The target is a DinB superfamily protein from Planctomycetota. Its binding site is a largely helical surface, where nonpolar side chains lie among glycines and polar residues, with further contributions from loops.

Target sequence: MSESVIPSAESLVAMRDGVIGQMQFARNYTLDLLANVPDSLWIAIPPGGSSHFAWQVGHLAVAQYGLMLFRQRGRSEGDLELMPGWLRKKFGKGTKPSSDPAENPSREELLACLERIHLEAMAVLPTLSAEHLAEPTEMPYAAFPIKLGALLFCPLHESIHAGQIGMLRRLHGLDPIR

The starting design is a helical minibinder of 72 residues: MRELSPAEQMAKIQFDQMVQYIKENYDLKKLDENEYEVIREAFDIEMDMLKENFGDEVKSIEKELEAYLKKL

Structure prediction before any mutation:
């Protein structure tokens, strides 16, 4: 968008509903990529790689919390349970994966966190009014500088990391899923 | 210039943002094969996501995406 034009209320709501579908598709693809990854590879950084599956999952959880919850409603009282402090510290932007088992939560804990944040986001998004969606937000990490723009960025971000998960699978010798 | 539907606007925004993300995170003049494969898979996911959610309504945007990918 070369000009700063806020979409109509009808378009804002339609795009919000569209992003719900896009996010569900992207998340399902991510889960398909992870489903048959052996536990022995979960925190293994492959030769030629710089990441591992646990880090990817934690990072996606942090990103969805930030884009679809925090940037929409700020901190909520329930968010300490939803988004524990260790999640951002270990898996937020700029963090590095660790292959030390003591430095990582279990696979079960990470996947539960990813699911809880996703379910809360999918419950919240339909409640966001057009007026809310048009409120300013900071750049970067939004498609444009209103709150809808942060929502729109989330499935894109997921798709990029799904590509990275696909590469992790290949570097470990796992078959493609598609 | 006709008005884009909400679905077309969504697809165009996602396409533009994918292109921007790749430019910011990769040196497009020096992509190695692994980097190219990550980018390719991300675009394939975007294509599948657009087809699943919007079908033929966004076909012109899908063609733009395919054309961009071929230039990489």
């Amino acid at each position: 968008m070369s000009e700063s034009v806020i979409p109509s209320a009808e378009s804002l709501v339609a795009m919000r509903d569209g992003v719900i579908g896009q996010m569900q598709f992207a998340r399902n693809y991510t889960l398909d990529l992870l489903a048959n990854v052996p536990d022995s590879l979960w925190i293994a950084i492959p030769p030629g790689g710089s990441s591992h599956f646990a880090w990817q999952v934690g990072h996606l959880a942090v990103a969805q919390y930030g884009l679809m919850l925090f940037r929409q409603r700020g901190r909520s009282e329930g968010d300490l349970e939803l988004m524990p402090g260790w999640l951002r510290k270990k898996f937020g932007k700029g963090t590095k994966p660790s292959s030390d088992p003591a430095e990582n939560p279990s696979r079960e804990e990470l996947l539960a966190c990813l699911e809880r944040i996703h379910l809360e986001a999918m419950a919240v998004l339909p409640t966001l009014s057009a007026e809310h969606l048009a409120e300013p937000t900071e750049m970067p990490y939004a498609a444009f500088p209103i709150k809808l723009g942060a929502l729109l960025f989330c499935p894109l971000h997921e798709s990029i990391h799904a590509g990275q998960i696909g590469m992790l699978r290949r570097l470990h010798g796992l078959d493609p899923i598609r | 210039m006709r008005e884009l539907s909400p679905a077309e606007q969504m697809a165009k925004i996602q396409f533009d943002q994918m292109v921007q993300y790749i430019k910011e995170n990769y040196d497009l003049k020096k992509l190695d094969e692994n980097e190219y494969e990550v980018i390719r898979e991300a675009f394939d996911i975007e294509m599948d996501m657009l087809k699943e959610n919007f079908g033929d309504e966004v076909k012109s945007i899908e063609k733009e995406l395919e054309a961009y990918l071929k230039k990489l």

All structures and binding outcomes described here are computed predictions, not measurements. Each trial mutates the incumbent, the best design so far, and is compared with it. Mutated residues always belong to the binder.

## Trial 1

Met10 to Glu, Asn34 to Val and Ile45 to Thr alter residues that touch, respectively, target Met15 and Gly18; Met167; and Tyr29, Ser159 and Ala162. The predicted loss is large, and the binder cannot be placed reliably. Polar replacements at 10 and 45 may spoil nonpolar contacts, but no mutation is isolated.

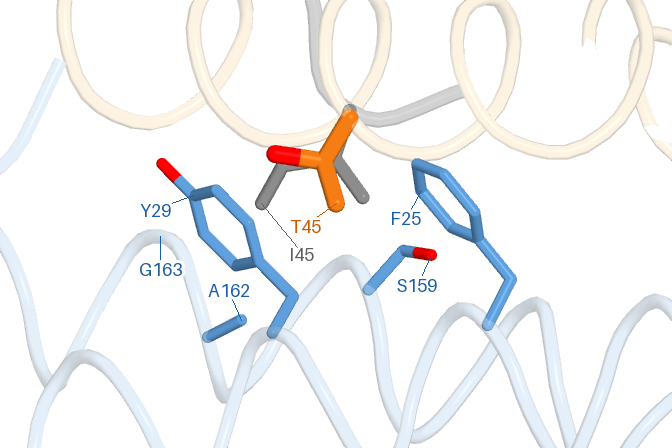
Ile45 to Thr, overlaid on the earlier pose, with the old side chain gray, the new one orange and target residues, including Tyr29, Ser159 and Ala162, blue. Each close-up shows one of several predicted models, with close polar atoms joined by dashes; the text follows the consensus of the predictions, so the two can differ.

## Trial 2

Pro6 to Phe changes a residue without steady target contact, while Ile45 to Gln and Met49 to Val change helix 2 residues lying against target Tyr29 and Phe25, respectively. The variant ranks far lower and has no dependable pose. Added polarity at 45 or shorter reach at 49 could be responsible.

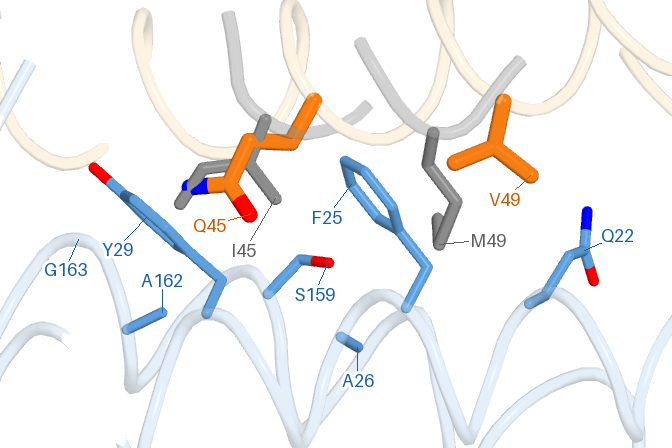
Ile45 to Gln and Met49 to Val, with target Gln22, Phe25, Tyr29 and Ser159.

## Trial 3

Met18 to Val, Asn34 to Trp and Met49 to Leu replace contacts with target Leu156 and Ile160, with Met167, and with Gln22 and Phe25. The modelled interface deteriorates sharply, leaving the pose uncertain. All three replacements are hydrophobic, so shape may be the difficulty.

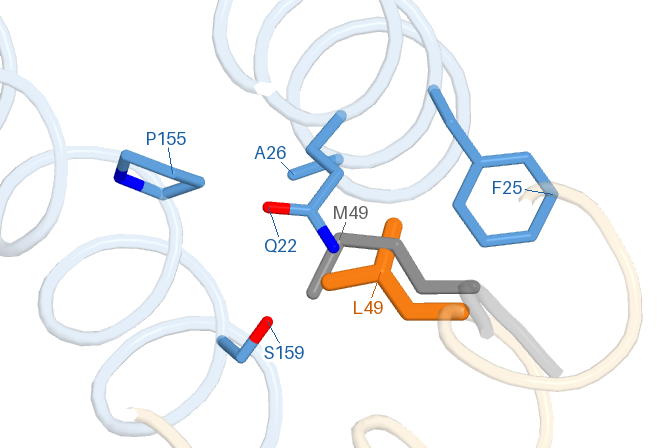
Met49 to Leu, with target Gln22, Phe25, Ala26 and Pro155.

## Trial 4

Gln9 to Glu accompanies Ala42 to Glu. The glutamine grazes target Met15, and the alanine, on helix 2, rests against target Ile160. A predicted loss follows. Both glutamates contact those same partners, but binder Tyr21 loses target Phe153. A bulky, charged group beside Ile160 is a plausible cause.

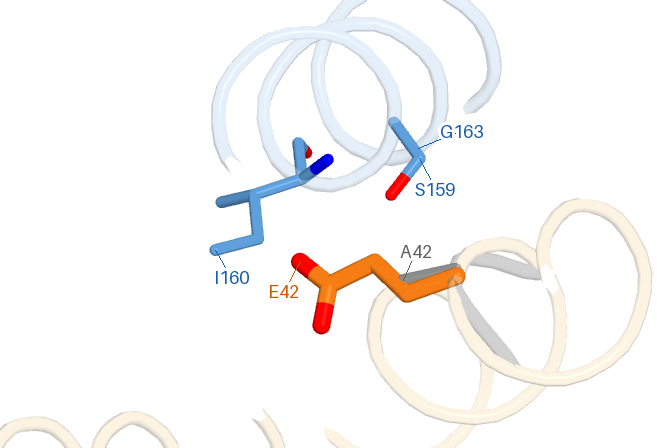
Ala42 to Glu, with target Ser159, Ile160 and Gly163.

## Trial 5

Asp48 to Glu lengthens a helix 2 side chain that meets target Phe25. The variant ranks higher and becomes the incumbent. Glu48 keeps this contact, although binder Glu46 loses target Ser159. The extra methylene may fit the aromatic ring better while holding the charge farther away.

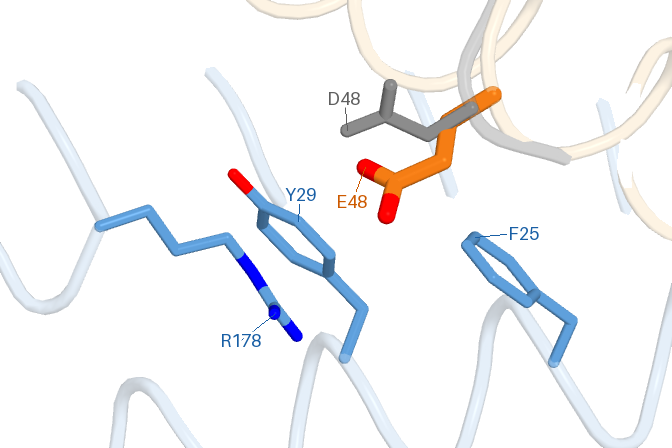
Asp48 to Glu, with target Phe25, Tyr29 and Arg178.

## Trial 6

The mutations are Tyr26 to His, Val38 to Leu and Asn53 to His. The loop tyrosine brushes target Gln164, the valine meets Gly163, Gln164 and Met167, and the asparagine meets Gly21 and Gln22. The result is a large predicted loss with no reliable placement. Leucine may crowd the target backbone at Gly163, though its effect is not isolated.

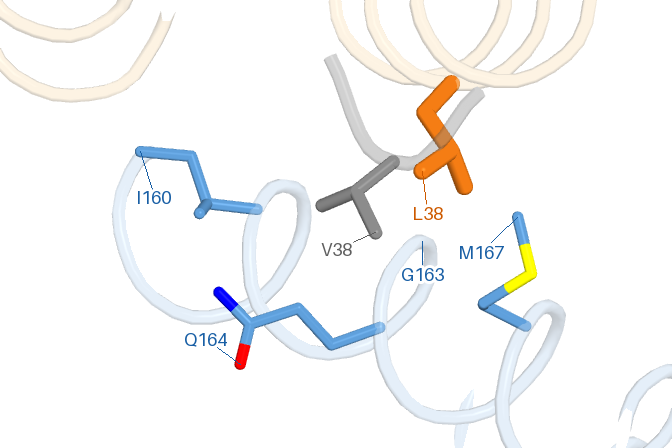
Val38 to Leu, with target Gly163, Gln164 and Met167.

## Trial 7

Ile13 to Arg, Ala42 to Gly and Asn53 to Ser alter contacts with target Phe144, with Ile160, and with Gly21 and Gln22. The design ranks lower. Arg13 still reaches Phe144, but Gly42 and Ser53 only skim the target. Either thinner packing or the new charge might account for the loss.

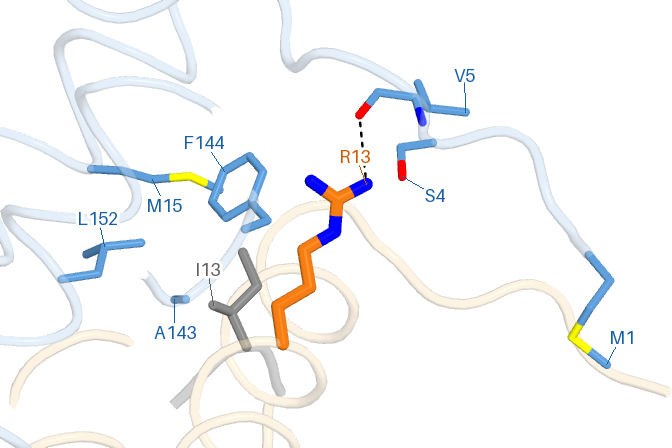
Ile13 to Arg, with target Met15, Ala143 and Phe144.

## Trial 8

Leu50 to Met changes a helix 2 residue in marginal contact with target Gln22. The ranking is essentially unchanged, and the incumbent stays. Met50 has no steady target partner, suggesting that this position contributes little to the interface.

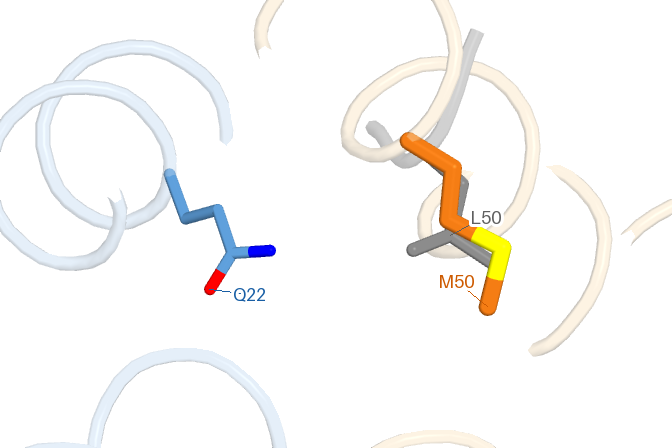
Leu50 to Met, with target Gln22.

## Trial 9

Ala42 to Asn replaces the methyl group lying against target Ile160. The modelled interface deteriorates. Asn42 makes only glancing contacts, while binder Tyr21 and Val38 lose target Phe153 and Gln164, respectively. The larger, polar side chain probably hinders close approach of the helices.

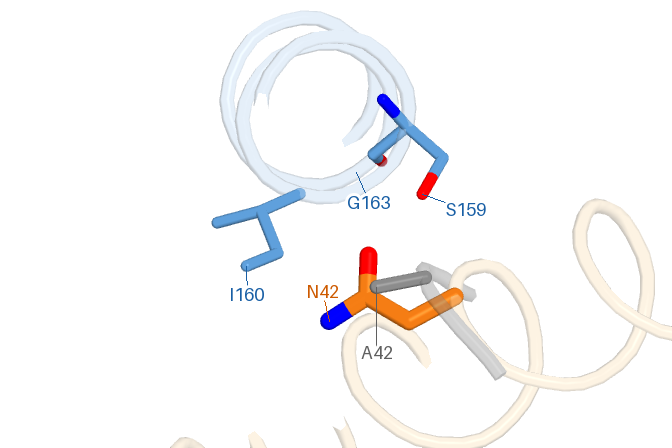
Ala42 to Asn, with target Ser159, Ile160 and Gly163.

## Trial 10

Met10 to Ile, Gln17 to Lys and Tyr21 to Lys all fall on helix 1. The methionine touches target Met15, Gly18, Val19 and Leu152, and the other two together cover Ala143, Phe153, Leu156 and Ile160. The variant ranks far lower, with its pose unresolved. Two positive charges probably suit this nonpolar patch poorly.

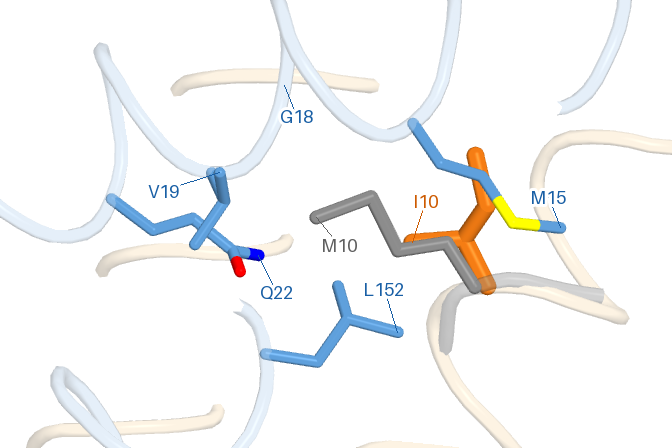
Met10 to Ile, overlaid on the earlier pose, with target Met15, Val19 and Leu152.

## Trial 11

Tyr21 to Arg exchanges the ring that contacts target Phe153 and Ile160 for a flexible, charged side chain. This brings a predicted loss. Arg21 retains both partners, but binder Met18 loses Ile160. An aromatic ring seems to complement these hydrophobic residues better.

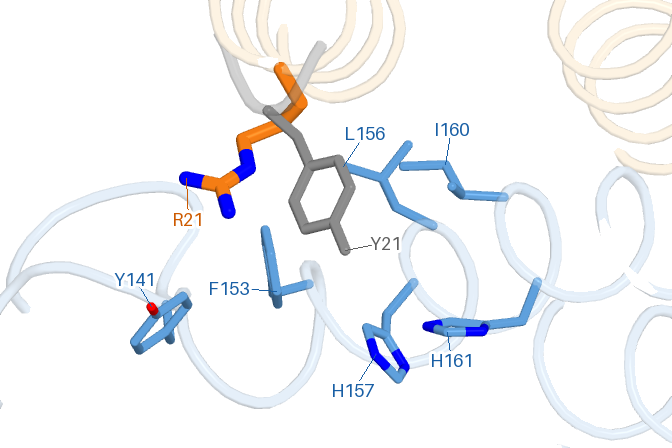
Tyr21 to Arg, with target Phe153, His157 and Ile160.

## Trial 12

Tyr26 to Phe removes a hydroxyl from the loop residue grazing target Gln164, and Leu65 to Met changes a helix 3 residue without steady target contact. The modelled interface improves greatly, and both mutations are carried forward. Neither new residue contacts the target steadily, though binder Ile13 gains target Ala143 and binder Gln14 gains target Leu156. The effect may arise within the binder's fold; the contacts do not explain its size.

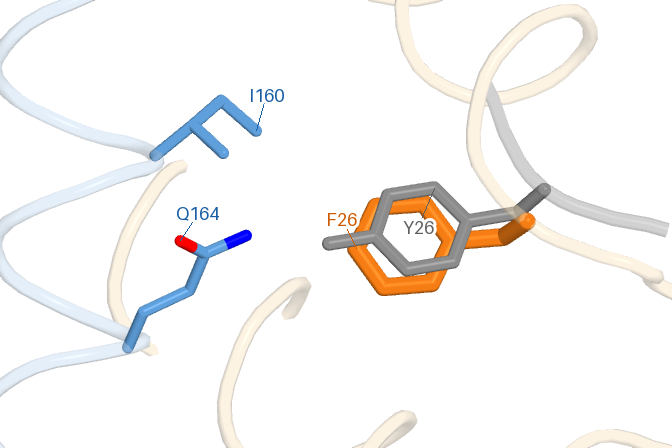
Tyr26 to Phe, with target Ile160 and Gln164.

## Trial 13

Met18 to Leu introduces a branch into a helix 1 side chain touching target Leu156. The predicted loss is large. Leu18 contacts both Leu156 and Ile160, and binder Glu46 gains a hydrogen bond to target Ser159, but binder Met10, Gln14 and Ala42 each lose a partner. Flexible methionine may let the surrounding interface settle better.

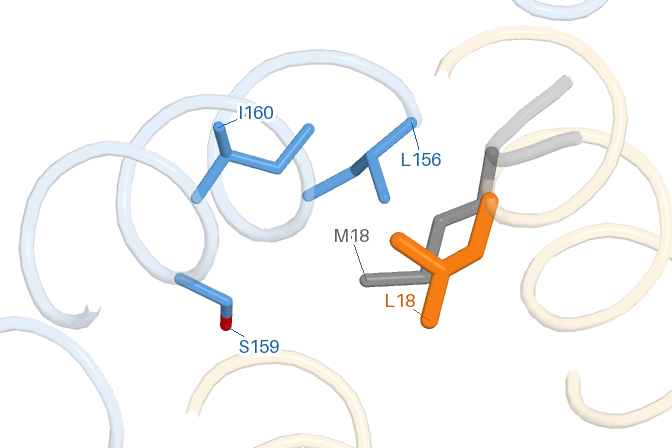
Met18 to Leu, with target Leu156, Ser159 and Ile160.

## Trial 14

Ala42 to Ile enlarges the residue facing target Ser159 and Ile160. The variant ranks far lower. Ile42 touches Ile160 and Gly163, while binder Tyr21 and Val38 lose the same partners as with asparagine. Since polar and nonpolar replacements share this effect, bulk is the likely cause.

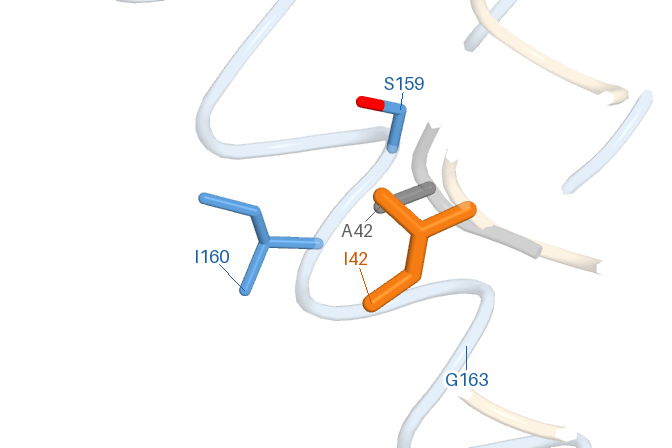
Ala42 to Ile, with target Ser159, Ile160 and Gly163.

## Trial 15

This trial combines Gln17 to Arg, Glu41 to Phe and Met49 to Asp. The glutamine touches target Ala143, Phe153 and Leu156, the glutamate hydrogen-bonds to Tyr29, and the methionine lies among Gln22, Phe25, Ala26 and Pro155. The modelled interface deteriorates severely, and no trustworthy pose emerges. Burying aspartate in a mostly nonpolar pocket may be costly, although all three mutations could contribute.

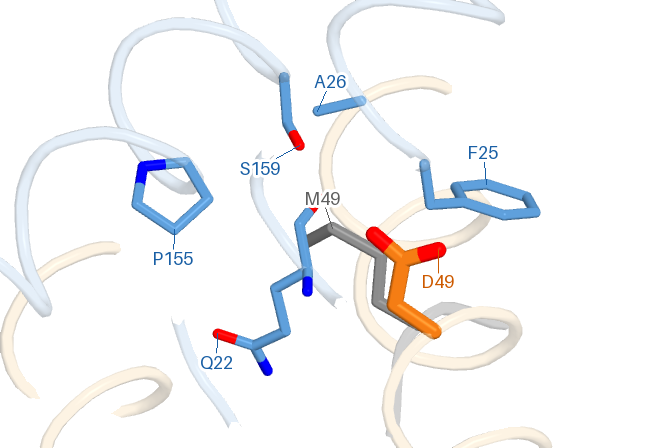
Met49 to Asp, overlaid on the earlier pose, with target Gln22, Phe25, Ala26 and Pro155.

## Trial 16

Gln17 to Gly removes the side chain touching target Ala143, Phe153 and Leu156. Glu37 to Phe changes a residue grazing target Arg170, and Glu48 to Met one that contacts Phe25 and forms a salt bridge with Arg178. The combination yields a predicted gain and becomes the incumbent.

Phe37 lies against target Gly166, Met167 and Arg170, and Met48 against Phe25, Tyr29 and Arg178. Binder Glu41 trades its hydrogen bond for a salt bridge with target Arg178. Broader nonpolar contact on helix 2 may outweigh what Gly17 gives up, but the credit cannot be divided.

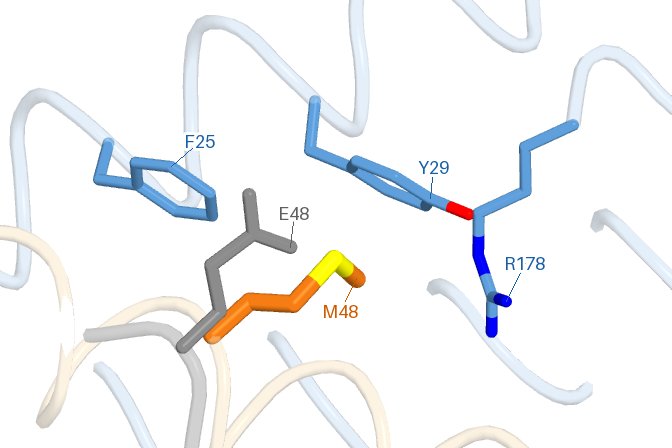
Glu48 to Met, with target Phe25, Tyr29 and Arg178.

## Trial 17

Met10 to Ile, Phe37 to Glu and Ala42 to Gly alter contacts around target Met15, Met167 and Ile160, respectively. The variant ranks about the same and is not adopted. Ile10 keeps target Met15, Gly18 and Leu152, Gly42 makes faint contact, and Glu37 forms a salt bridge with target Arg170. Binder Glu41 regains its hydrogen bond to target Tyr29, so polar interactions may offset reduced packing.

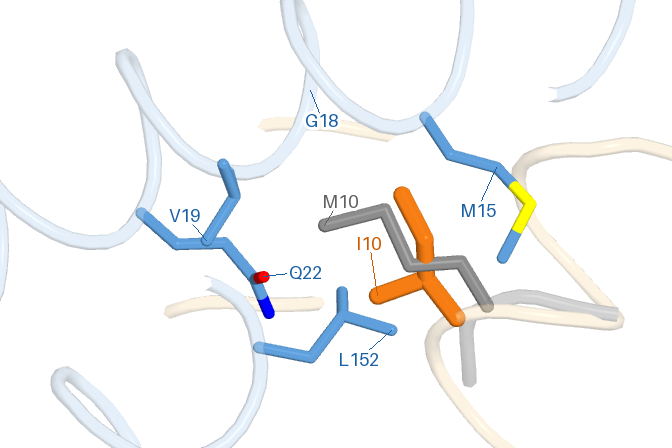
Met10 to Ile, with target Met15, Gly18 and Leu152.

## The final design and the target's preferences

The best design is that of trial 16, which ranks far higher than the start. Its net mutations are Gln17 to Gly, Tyr26 to Phe, Glu37 to Phe, Asp48 to Met and Leu65 to Met, and its interface is predicted with confidence.

Final sequence: MRELSPAEQMAKIQFDGMVQYIKENFDLKKLDENEYFVIREAFDIEMMMLKENFGDEVKSIEKEMEAYLKKL

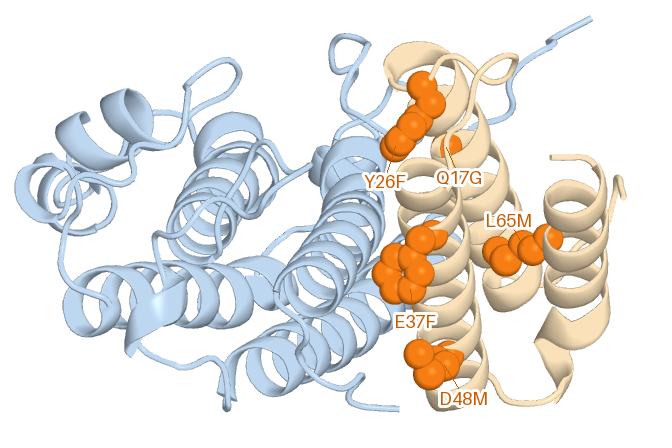
The final complex, with the target pale blue, the binder pale orange and side chains that differ from the start as orange spheres.

The predictions favor a mainly nonpolar face spread over two binder helices. On helix 1, they prefer methionine at 18 and an aromatic ring at 21, over target Phe153, Leu156 and Ile160. Hydrophobic residues at 10 and 13 cover target Met15 and Phe144.

On helix 2, the clearest preference is for a small residue at 42, with alanine best supported. Val38, Ile45 and Met49 line the interface, although they are varied only in combinations. A longer side chain than aspartate is favored at 48, beside target Phe25. At the rim, phenylalanine or glutamate at 37 can engage target Arg170, and acidic residues at 41 and 44 pair with target Arg178. Away from direct contact, Phe26 and Met65 are favored as a pair.

The predictions argue against bulk at 42, branching at 18 and positive charge at 21 and, less certainly, against polar residues at 45 and shorter or charged ones at 49.